# Supplementary Note: Side-chain replacements in a nanobody against an iron-only hydrogenase system regulator

The target was an iron-only hydrogenase system regulator from Bacteroidota, possibly a single domain of it. The binder was a nanobody of 118 residues, numbered sequentially along the chain. Structures and outcomes alike were computed, not measured: every statement about binding came from a model's own judgment of the interface.

Target sequence: MKEIRILGLLIIDRIKEAGQTQRLLTDNAAIIRSRLGFHEVTEATCSRTGVILLQLTGSSDQQDLLEASLRALRGVEVQRMRFEL

Starting nanobody sequence: QVQLVESGGGLVQPGGSLRLSCAASGFTFTDYFMNWYRQVPGQGLEWVTSIEDDGDARYADSVKGRFTVSRDNPKSTVSLQMNSLKPEDTGVYYCMALYLGGKPSAHWGQGTQVTVSS

In silico complex, binder last:
């Protein structure tokens, strides 16, 4: 059964987790079809909270591993959206 | 040879409890994040909980306050205490070991069936 998986990442203001997140995304670029990032701006201070949307491709095993790796990072919350084709 | 063997599944009434166990071998247990996933009928594979080598645990919103994960590093086991079980918790529960100390990799168990029905 073919599926489309989209991951929503909420990146909470943690410098170490931001660097690890970027490395995982770079290392897995081959299975990331599309990436959309948002910068959150607040009145008092510039927040490092960010949202990234990833449209995935590749095998289910590759997608599962990337998703699990992102969930393991402190300061990253992951939500999955799945469409069956 | 890497092995993850789940046990403790079964049939239980709503509101009941079960304790799942996962015995690991063939790798350095303390290098891995341990995870529970479930395959729920009519849905895909769903993350349930993760526990780091130091015991720090995270839970899916749907199980927070009802499930407790723990690990015994000397015995290379991870356990999932499931309380206040609901019919929607029915599924095949998989133990998964995740390595992030280099190139990410994962090992999966074969699963244990949990059925919550009256």
């Amino acid at each position: 059964m073919k599926e489309i998986r989209i991951l929503g990442l909420l990146i909470i203001d943690r410098i170490k987790e931001a660097g690890q997140t970027q490395r995982l995304l770079t290392d897995n670029a081959a299975i990331i079809r599309s990436r959309l990032g948002f910068h959150e701006v607040t009145e008092a201070t510039c927040s490092r909270t960010g949202v990234i949307l990833l449209q995935l491709t590749g095998s289910s095993d590759q997608q599962d591993l990337l998703e699990a790796s992102l969930r393991a990072l402190r300061g990253v919350e992951v939500q999955r959206m799945r469409f069956e084709l | 040879q890497v092995q993850l063997v789940e046990s403790g599944g079964g049939l239980v009434q709503p509101g009941g409890s079960l304790r799942l166990s996962c015995a690991a071998s063939g790798f350095t247990f303390t290098d891995y994040f341990m995870n529970w996933y479930r395959q729920v009928p009519g849905q895909g594979l769903e993350w349930v909980t993760s526990i780091e080598d130091d015991g720090d645990a995270r839970y899916a919103d749907s199980v927070k306050g009802r499930f407790t994960v723990s690990r015994d590093n000397p015995k290379s086991t991870v356990s999932l205490q499931m309380n206040s079980l609901k019919p929607e918790d029915t599924g095949v529960y998989y133990c998964m070991a995740l390595y992030l100390g280099g190139k990410p990799s994962a090992h999966w168990g074969q699963g244990t069936q949990v059925t919550v029905s009256s």

In its modelled pose, the nanobody covered a target helix (Asp61 to Ala72), the loop after it (Leu73 to Gly75) and part of the following strands. Three regions of the binder shared the work. In CDR3, Leu98, Leu100 and Pro104 lay against the target's Ala68, Ser69 and Leu65, respectively. In CDR2, the acidic residues Glu52, Asp54 and Asp56 all formed salt bridges with one target residue, Arg74, while the side chain of Arg58 hydrogen-bonded to the target backbone at Arg71, Ala72 and Leu73. Elsewhere, binder Phe33 (CDR1) touched Ala72, framework Trp47 covered Arg71, and the backbone of framework Leu45 hydrogen-bonded to Arg80. This design was the first incumbent; each mutant below was compared with the incumbent of its moment.

## 1. A106M

The first mutant carried A106M, in CDR3. The interaction between the target and the A106M variant was predicted to benefit. Ala106 had made only marginal contact with target Leu65; Met106 reached Leu65, Asp61 and Asp64. The longer, nonpolar side chain probably covered more of the helix, and Leu65 offered it a greasy partner. A106M was carried forward.

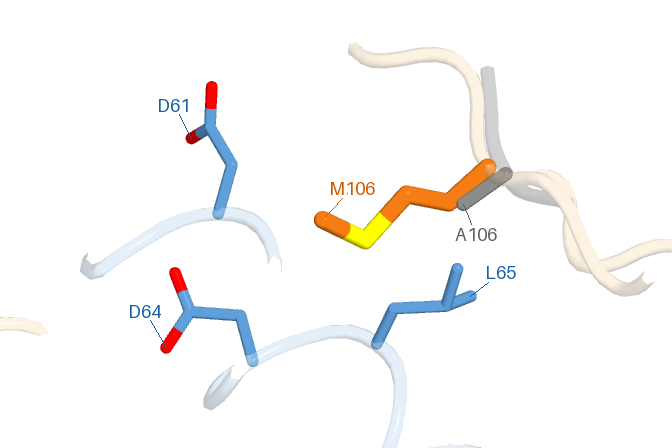
Close-up of A106M, with the old side chain in gray, the new one in orange and target residues Asp61, Asp64 and Leu65 in blue. Throughout, dashed lines are the polar contacts of just the one model drawn; a bond that most other predictions lack is treated as absent in the text.

## 2. P104S with M106A

This mutant combined two CDR3 replacements, P104S and M106A. Probably, the pair left the binder holding the target less tightly than the incumbent did. Ser104 kept the contact with target Leu65 and added a hydrogen bond to Ser69, while Ala106 fell back to a slight touch on Leu65. The lost methionine surface may have outweighed the new hydrogen bond, though the two effects were not separated. The incumbent stood.

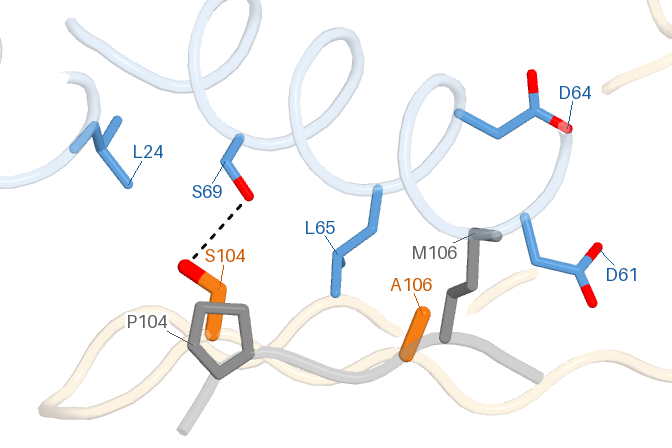
Close-up of P104S and M106A, with target residues Leu24, Asp61, Asp64, Leu65 and Ser69.

## 3. D54G with L100Y

Here D54G, in CDR2, was paired with L100Y, in CDR3. The two replacements likely made the binder neither tighter nor looser than the incumbent. Gly54 gave up the salt bridge with target Arg74. Tyr100 kept the contact with Ser69 and extended it to Leu24 and Leu73. The larger aromatic surface may have offset the lost charge pair, but the pairing left each contribution unknown. Neither replacement was kept.

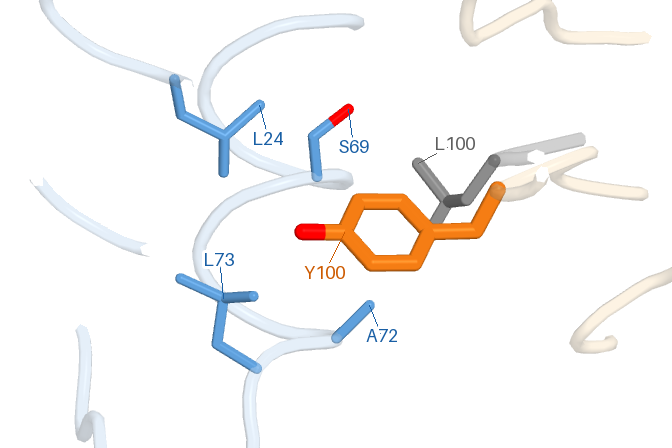
Close-up of L100Y, with target residues Leu24, Ser69, Ala72 and Leu73.

## 4. E52P

The next mutant carried E52P, in CDR2. The interaction between the target and the E52P variant was predicted to benefit. Glu52 had formed a salt bridge with target Arg74, whereas Pro52 made no steady contact with the target, so the contacts alone did not account for the gain. One possible reading was that Glu52 had been redundant, since Asp54 and Asp56 also faced that single arginine. E52P joined A106M in the incumbent.

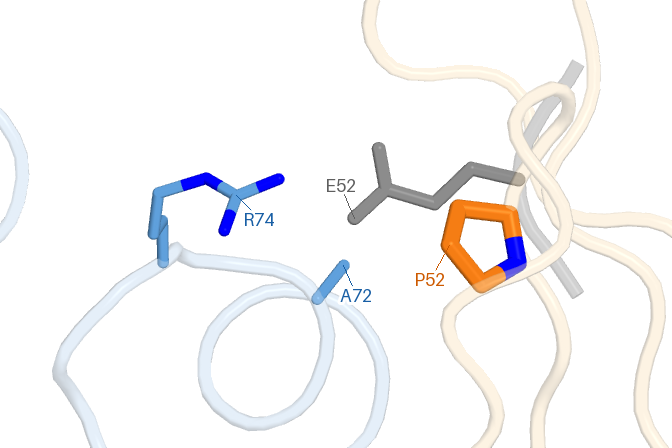
Close-up of E52P, with target residues Ala72 and Arg74.

## 5. P104S with M106A, on the new incumbent

The CDR3 pair P104S and M106A was placed on the design that now held Pro52. Probably, it again left the binder gripping the target less tightly. Met106 had covered target Asp64 and Leu65, and Ala106 kept only a trace of the Leu65 contact. Ser104 still touched Leu65 and hydrogen-bonded to Ser69, and the backbone of binder Gly102 gained a hydrogen bond to target Arg23. These polar gains apparently did not make up for the smaller nonpolar surface. The incumbent was unchanged.

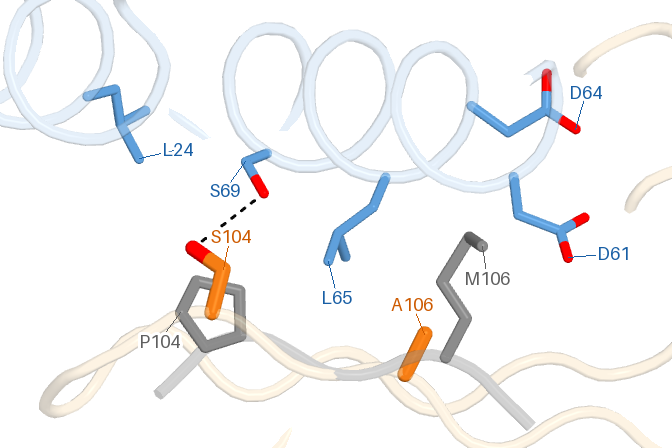
Close-up of P104S and M106A on the later incumbent, with target residues Leu24, Asp61, Asp64, Leu65 and Ser69.

## 6. P104F

This mutant carried P104F alone. The replacement likely made the binder much looser than the incumbent. Pro104 had sat against target Leu65; Phe104 left that residue for Leu24 and Ser69, and binder Leu100 lost its own contact with Ser69. The bulky ring probably displaced its neighbor rather than adding to the contact. P104F was dropped.

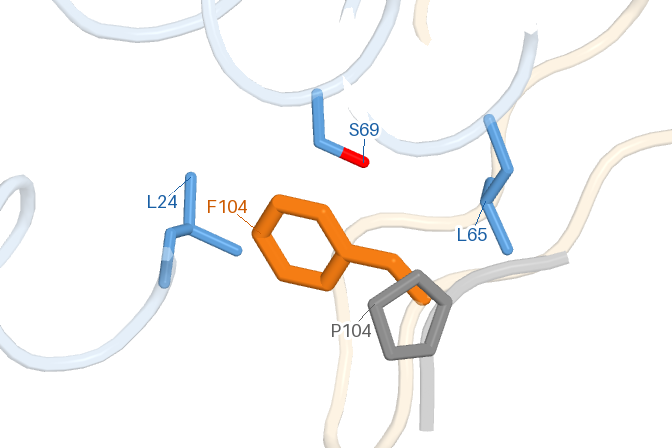
Close-up of P104F, with target residues Leu24, Leu65 and Ser69.

## 7. P104M

At the same position, P104M introduced a flexible nonpolar chain. The interaction between the target and the P104M variant was predicted to suffer. Met104 kept Leu65 and added Leu24, so the direct contacts looked no poorer than those of Pro104. Elsewhere, however, binder Arg58 came close to target Arg74, and repulsion between these like charges may have contributed to the loss. The incumbent kept Pro104.

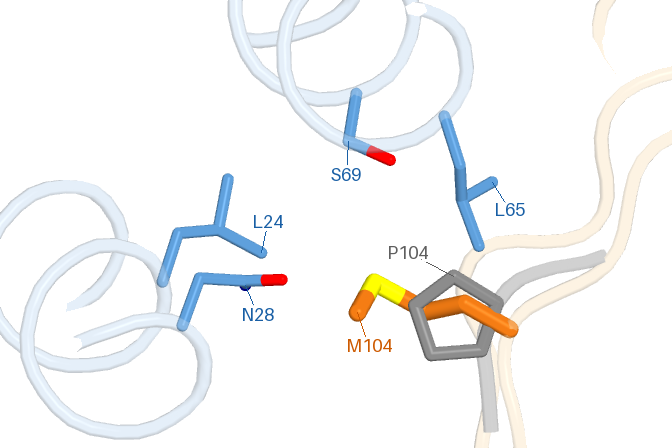
Close-up of P104M, with target residues Leu24, Asn28, Leu65 and Ser69.

## 8. L98F with S105R

Two CDR3 replacements, L98F and S105R, were made together. Probably, they left the binder holding the target less tightly. Leu98 had rested on target Ala68; Phe98 touched Ala68 along with Leu65, Ser69 and Ala72. Residue 105 grazed Leu65 both before and after. The broader contact did not explain the loss; the larger ring may have fitted poorly, but an effect of the arginine could not be excluded. Neither replacement was kept.

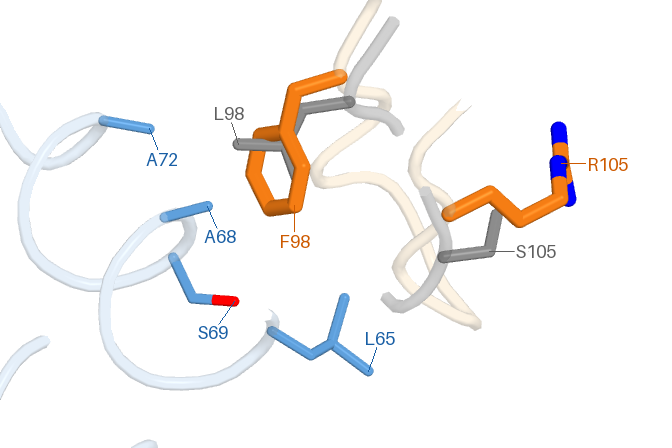
Close-up of L98F and S105R, with target residues Leu65, Ala68, Ser69 and Ala72.

## 9. L98Y

This mutant carried L98Y alone. The replacement likely made the binder far looser than the incumbent. Tyr98 reached Leu65, Ala68, Ser69 and Ala72 on the target and hydrogen-bonded to Ser69, yet binder Leu100 lost its contact with Ser69. As Ala68 and Ala72 are small and nonpolar, a bulky side chain with a polar hydroxyl was probably a poorer match than leucine. Leu98 was retained.

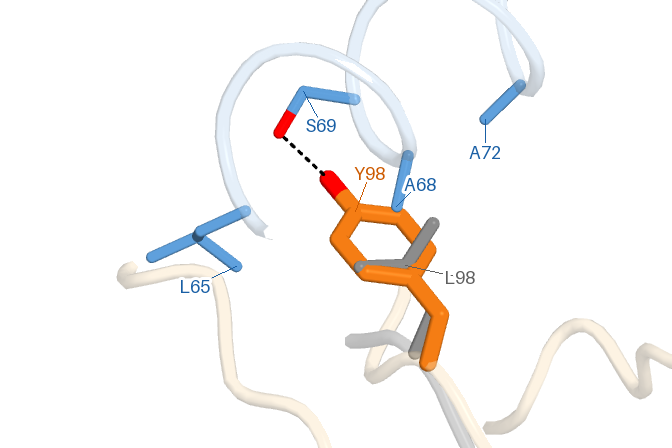
Close-up of L98Y, with target residues Leu65, Ala68, Ser69 and Ala72.

## 10. M96R with M106V

M96R and M106V, both in CDR3, were tested together. The interaction between the target and this double variant was predicted to suffer badly. In the incumbent, Met96 had only brushed target Ala68, while Met106 covered Asp64 and Leu65. The model gave no trustworthy placement for the mutant, so its new contacts could not be read. A charged residue near nonpolar Ala68 and a shorter side chain at 106 were both plausible causes, but neither was isolated. The incumbent stood.

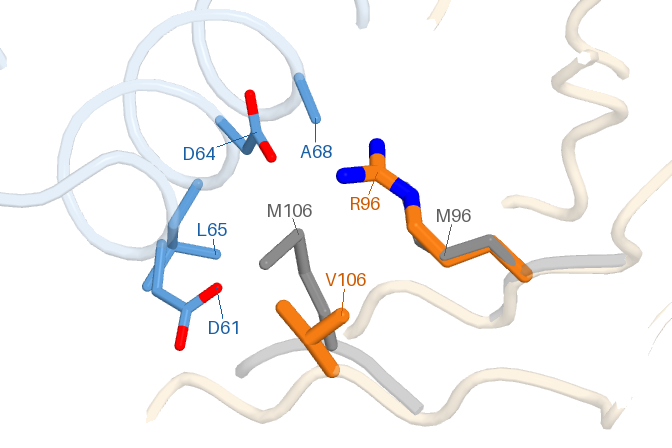
Close-up of M96R and M106V laid onto the earlier design's pose, with target residues Asp61, Asp64, Leu65 and Ala68.

## 11. D54E with L98Y

This mutant joined D54E, in CDR2, to L98Y, in CDR3. Probably, the pair left the binder holding the target far less tightly. Asp54 had paired with target Arg74 and Leu98 had lain on Ala68, but the mutant's pose was too uncertain for its contacts to be interpreted. L98Y had given a similarly large predicted loss by itself, so it may have sufficed here; the effect of D54E remained unknown. Both were dropped.

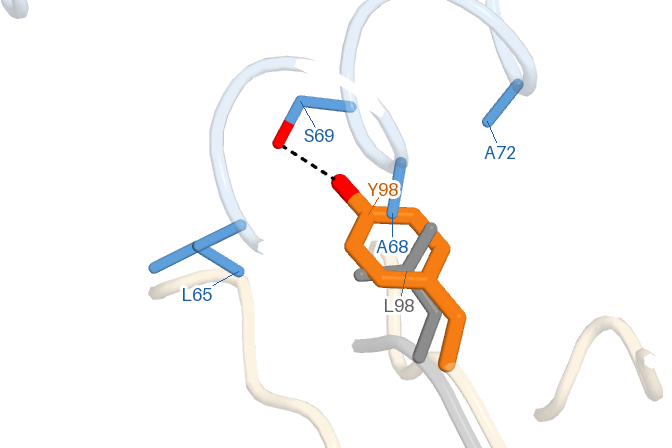
Close-up of L98Y from the D54E and L98Y mutant, with target residues Leu65, Ala68, Ser69 and Ala72.

## 12. M106Q

M106Q exchanged a nonpolar chain for a polar one of similar length. The replacement likely made the binder far looser than the incumbent. Gln106 still lay against target Leu65 and hydrogen-bonded to the backbone of Asp61, but it no longer covered Asp64. Placing a polar amide beside Leu65 was probably costly, and the hydrogen bond did not compensate. Met106 was retained.

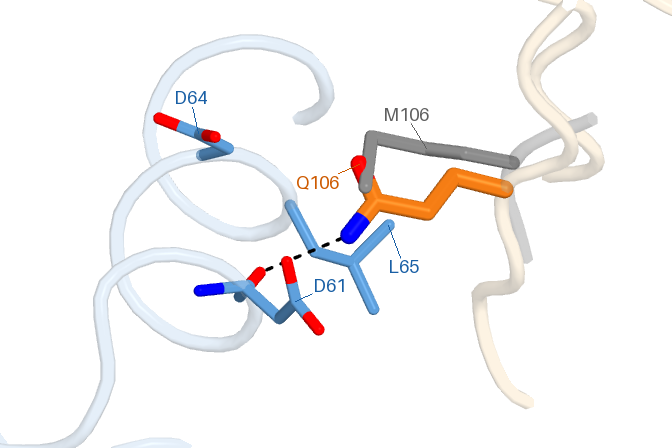
Close-up of M106Q, with target residues Asp61, Asp64 and Leu65.

## 13. M106K

M106K placed a positive charge near two target acids. The interaction between the target and the M106K variant was predicted to suffer. Lys106 touched Asp61, Asp64 and Leu65 and formed a salt bridge with Asp61, so on contacts alone it seemed at least equal to methionine. The cost of holding a charged group against nonpolar Leu65 may have exceeded the value of the salt bridge. The incumbent stood.

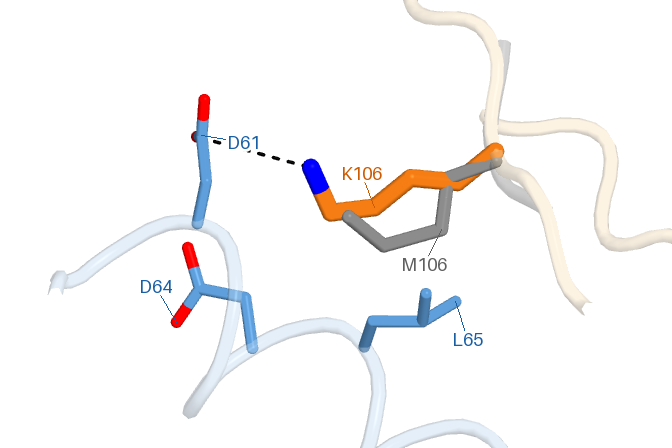
Close-up of M106K, with target residues Asp61, Asp64 and Leu65.

## 14. R58G

R58G, in CDR2, removed an entire side chain. Probably, it left the binder holding the target less tightly. Arg58 had hydrogen-bonded to the target backbone at Arg71, Leu73 and Val76; Gly58 made no steady contact. The loss of those hydrogen bonds was the likely cause. Arg58 was retained.

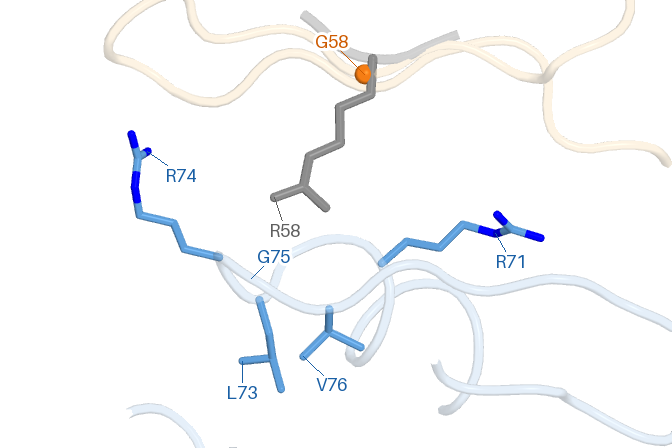
Close-up of R58G, with target residues Arg71, Leu73, Arg74, Gly75 and Val76.

## 15. R58K

R58K kept the positive charge at the same position. The replacement likely made the binder neither tighter nor looser than the incumbent. Lys58 hydrogen-bonded to the same backbone sites as Arg58: Arg71, Leu73 and Val76. The preserved hydrogen bonds probably explained the similar result. The incumbent kept Arg58.

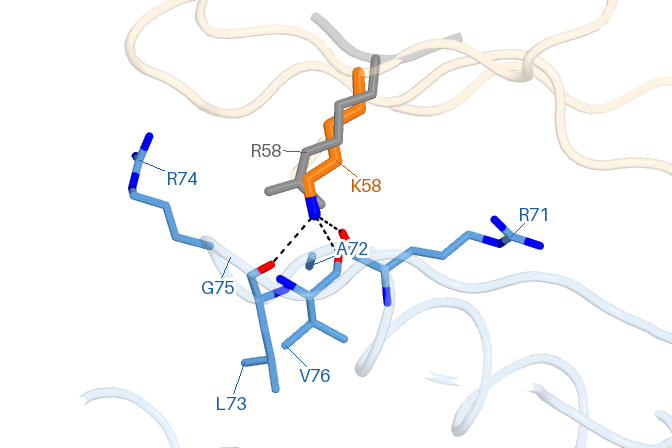
Close-up of R58K, with target residues Arg71, Ala72, Leu73, Arg74, Gly75 and Val76.

## 16. D56R

D56R reversed a charge in CDR2. The interaction between the target and the D56R variant was predicted to be essentially unaffected. Asp56 had formed a salt bridge with target Arg74, and Arg56 made no steady contact. The remaining acidic residue at 54 may have satisfied Arg74 well enough to mask the loss. D56R was not carried forward.

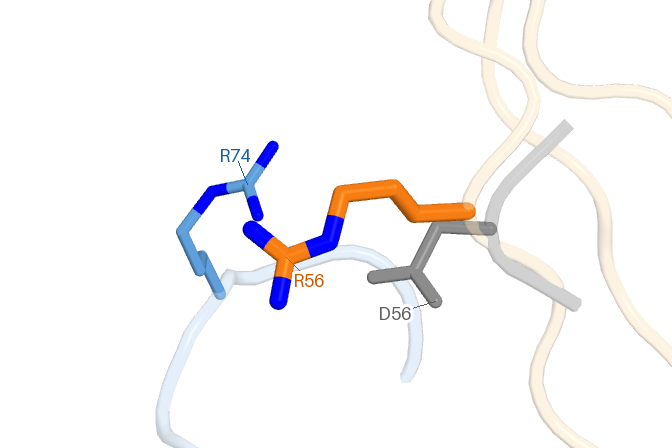
Close-up of D56R, with target residue Arg74.

## 17. P52W with S105F

P52W, in CDR2, was combined with S105F, in CDR3. Probably, the pair left the binder holding the target more tightly. Pro52 had made no steady contact, whereas Trp52 covered target Ala72 and Arg74 and hydrogen-bonded to the backbone of Ala72. Residue 105 grazed Leu65 in both versions. Around them, binder Phe33 gained Arg71, Asp53 gained a salt bridge with Arg74, and Arg58 exchanged its hydrogen bonds at Arg71 and Leu73 for one at Arg74; Leu100 lost Ser69. The broad aromatic surface of Trp52 was the likelier source of the gain, though S105F was not tested separately. Both replacements were carried forward.

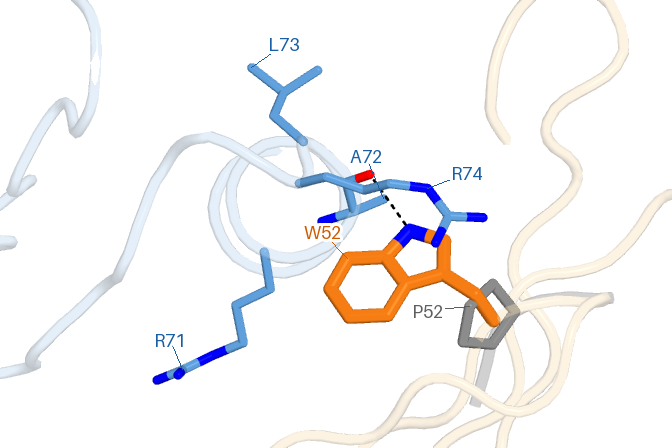
Close-up of P52W, with target residues Arg71, Ala72, Leu73 and Arg74.

## 18. W52I

W52I tested a smaller nonpolar side chain at position 52, with Phe105 in place. The replacement likely made the binder looser than the incumbent. Ile52 only skimmed target Ala72, losing both the hydrogen bond and the cover over Arg74. Phe33 lost Arg71, and Arg58 returned to Arg71 and Leu73 but gave up Arg74 and Val76. Leu100 regained Ser69, which was not enough to offset the rest. Isoleucine was probably too small to replace the tryptophan's contact. The incumbent stood.

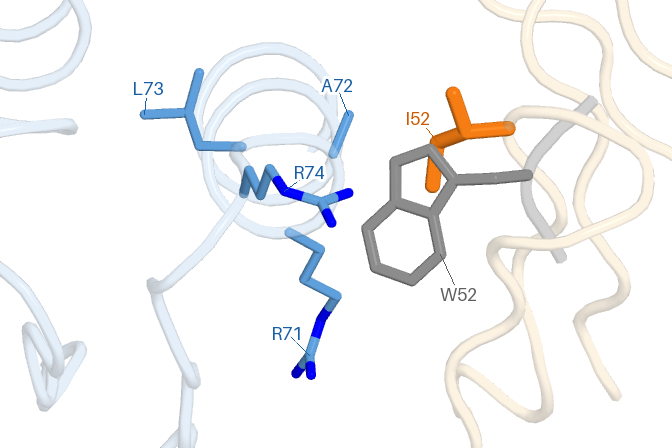
Close-up of W52I, with target residues Arg71, Ala72, Leu73 and Arg74.

## The final design

The overall best was the incumbent from mutant 17, which carried A106M, E52W (reached through proline) and S105F relative to the start. It was predicted to bind far better than the starting design, with a confidently modelled interface.

Final nanobody sequence: QVQLVESGGGLVQPGGSLRLSCAASGFTFTDYFMNWYRQVPGQGLEWVTSIWDDGDARYADSVKGRFTVSRDNPKSTVSLQMNSLKPEDTGVYYCMALYLGGKPFMHWGQGTQVTVSS

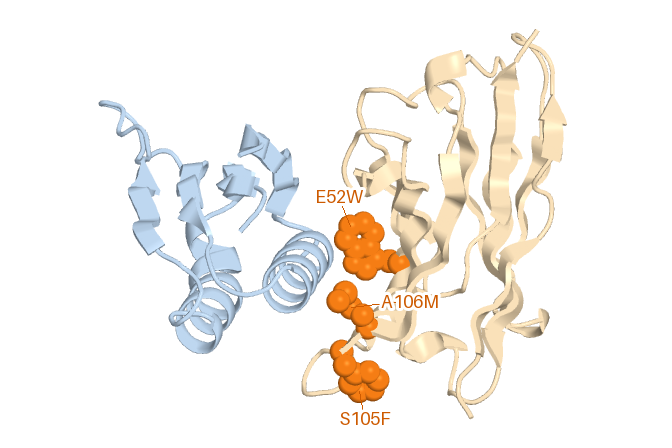
The whole final complex, with the target in pale blue, the binder in pale orange and the side chains that differ from the start as orange spheres.

## What this target wanted from a binder

The predictions favored a nonpolar CDR3 surface against the target helix. At binder position 106, near Leu65 and Asp64, methionine was preferred to alanine when tested alone, and to glutamine and lysine; added hydrogen bonds or a salt bridge did not rescue the polar versions. At 98, over Ala68, leucine was favored, and tyrosine was strongly disfavored. At 104, proline outperformed phenylalanine and methionine, while serine was seen only alongside M106A.

Around the Arg71 to Val76 segment, the predictions favored a broad aromatic residue at 52: tryptophan surpassed isoleucine directly, and its advantage over proline came together with S105F. Position 58 needed a long, positively charged side chain able to hydrogen-bond to the target backbone; arginine and lysine served about equally, and glycine did not. Arg74 invited acidic partners, but the salt bridges appeared partly redundant, since losing the one from 52 or 56 did no predicted harm.

The main things to avoid were polar groups at 106, bulky aromatics at 98 and 104, and the assumption that more contacts meant better predicted binding. Several mutants gained contacts and were still predicted to be worse.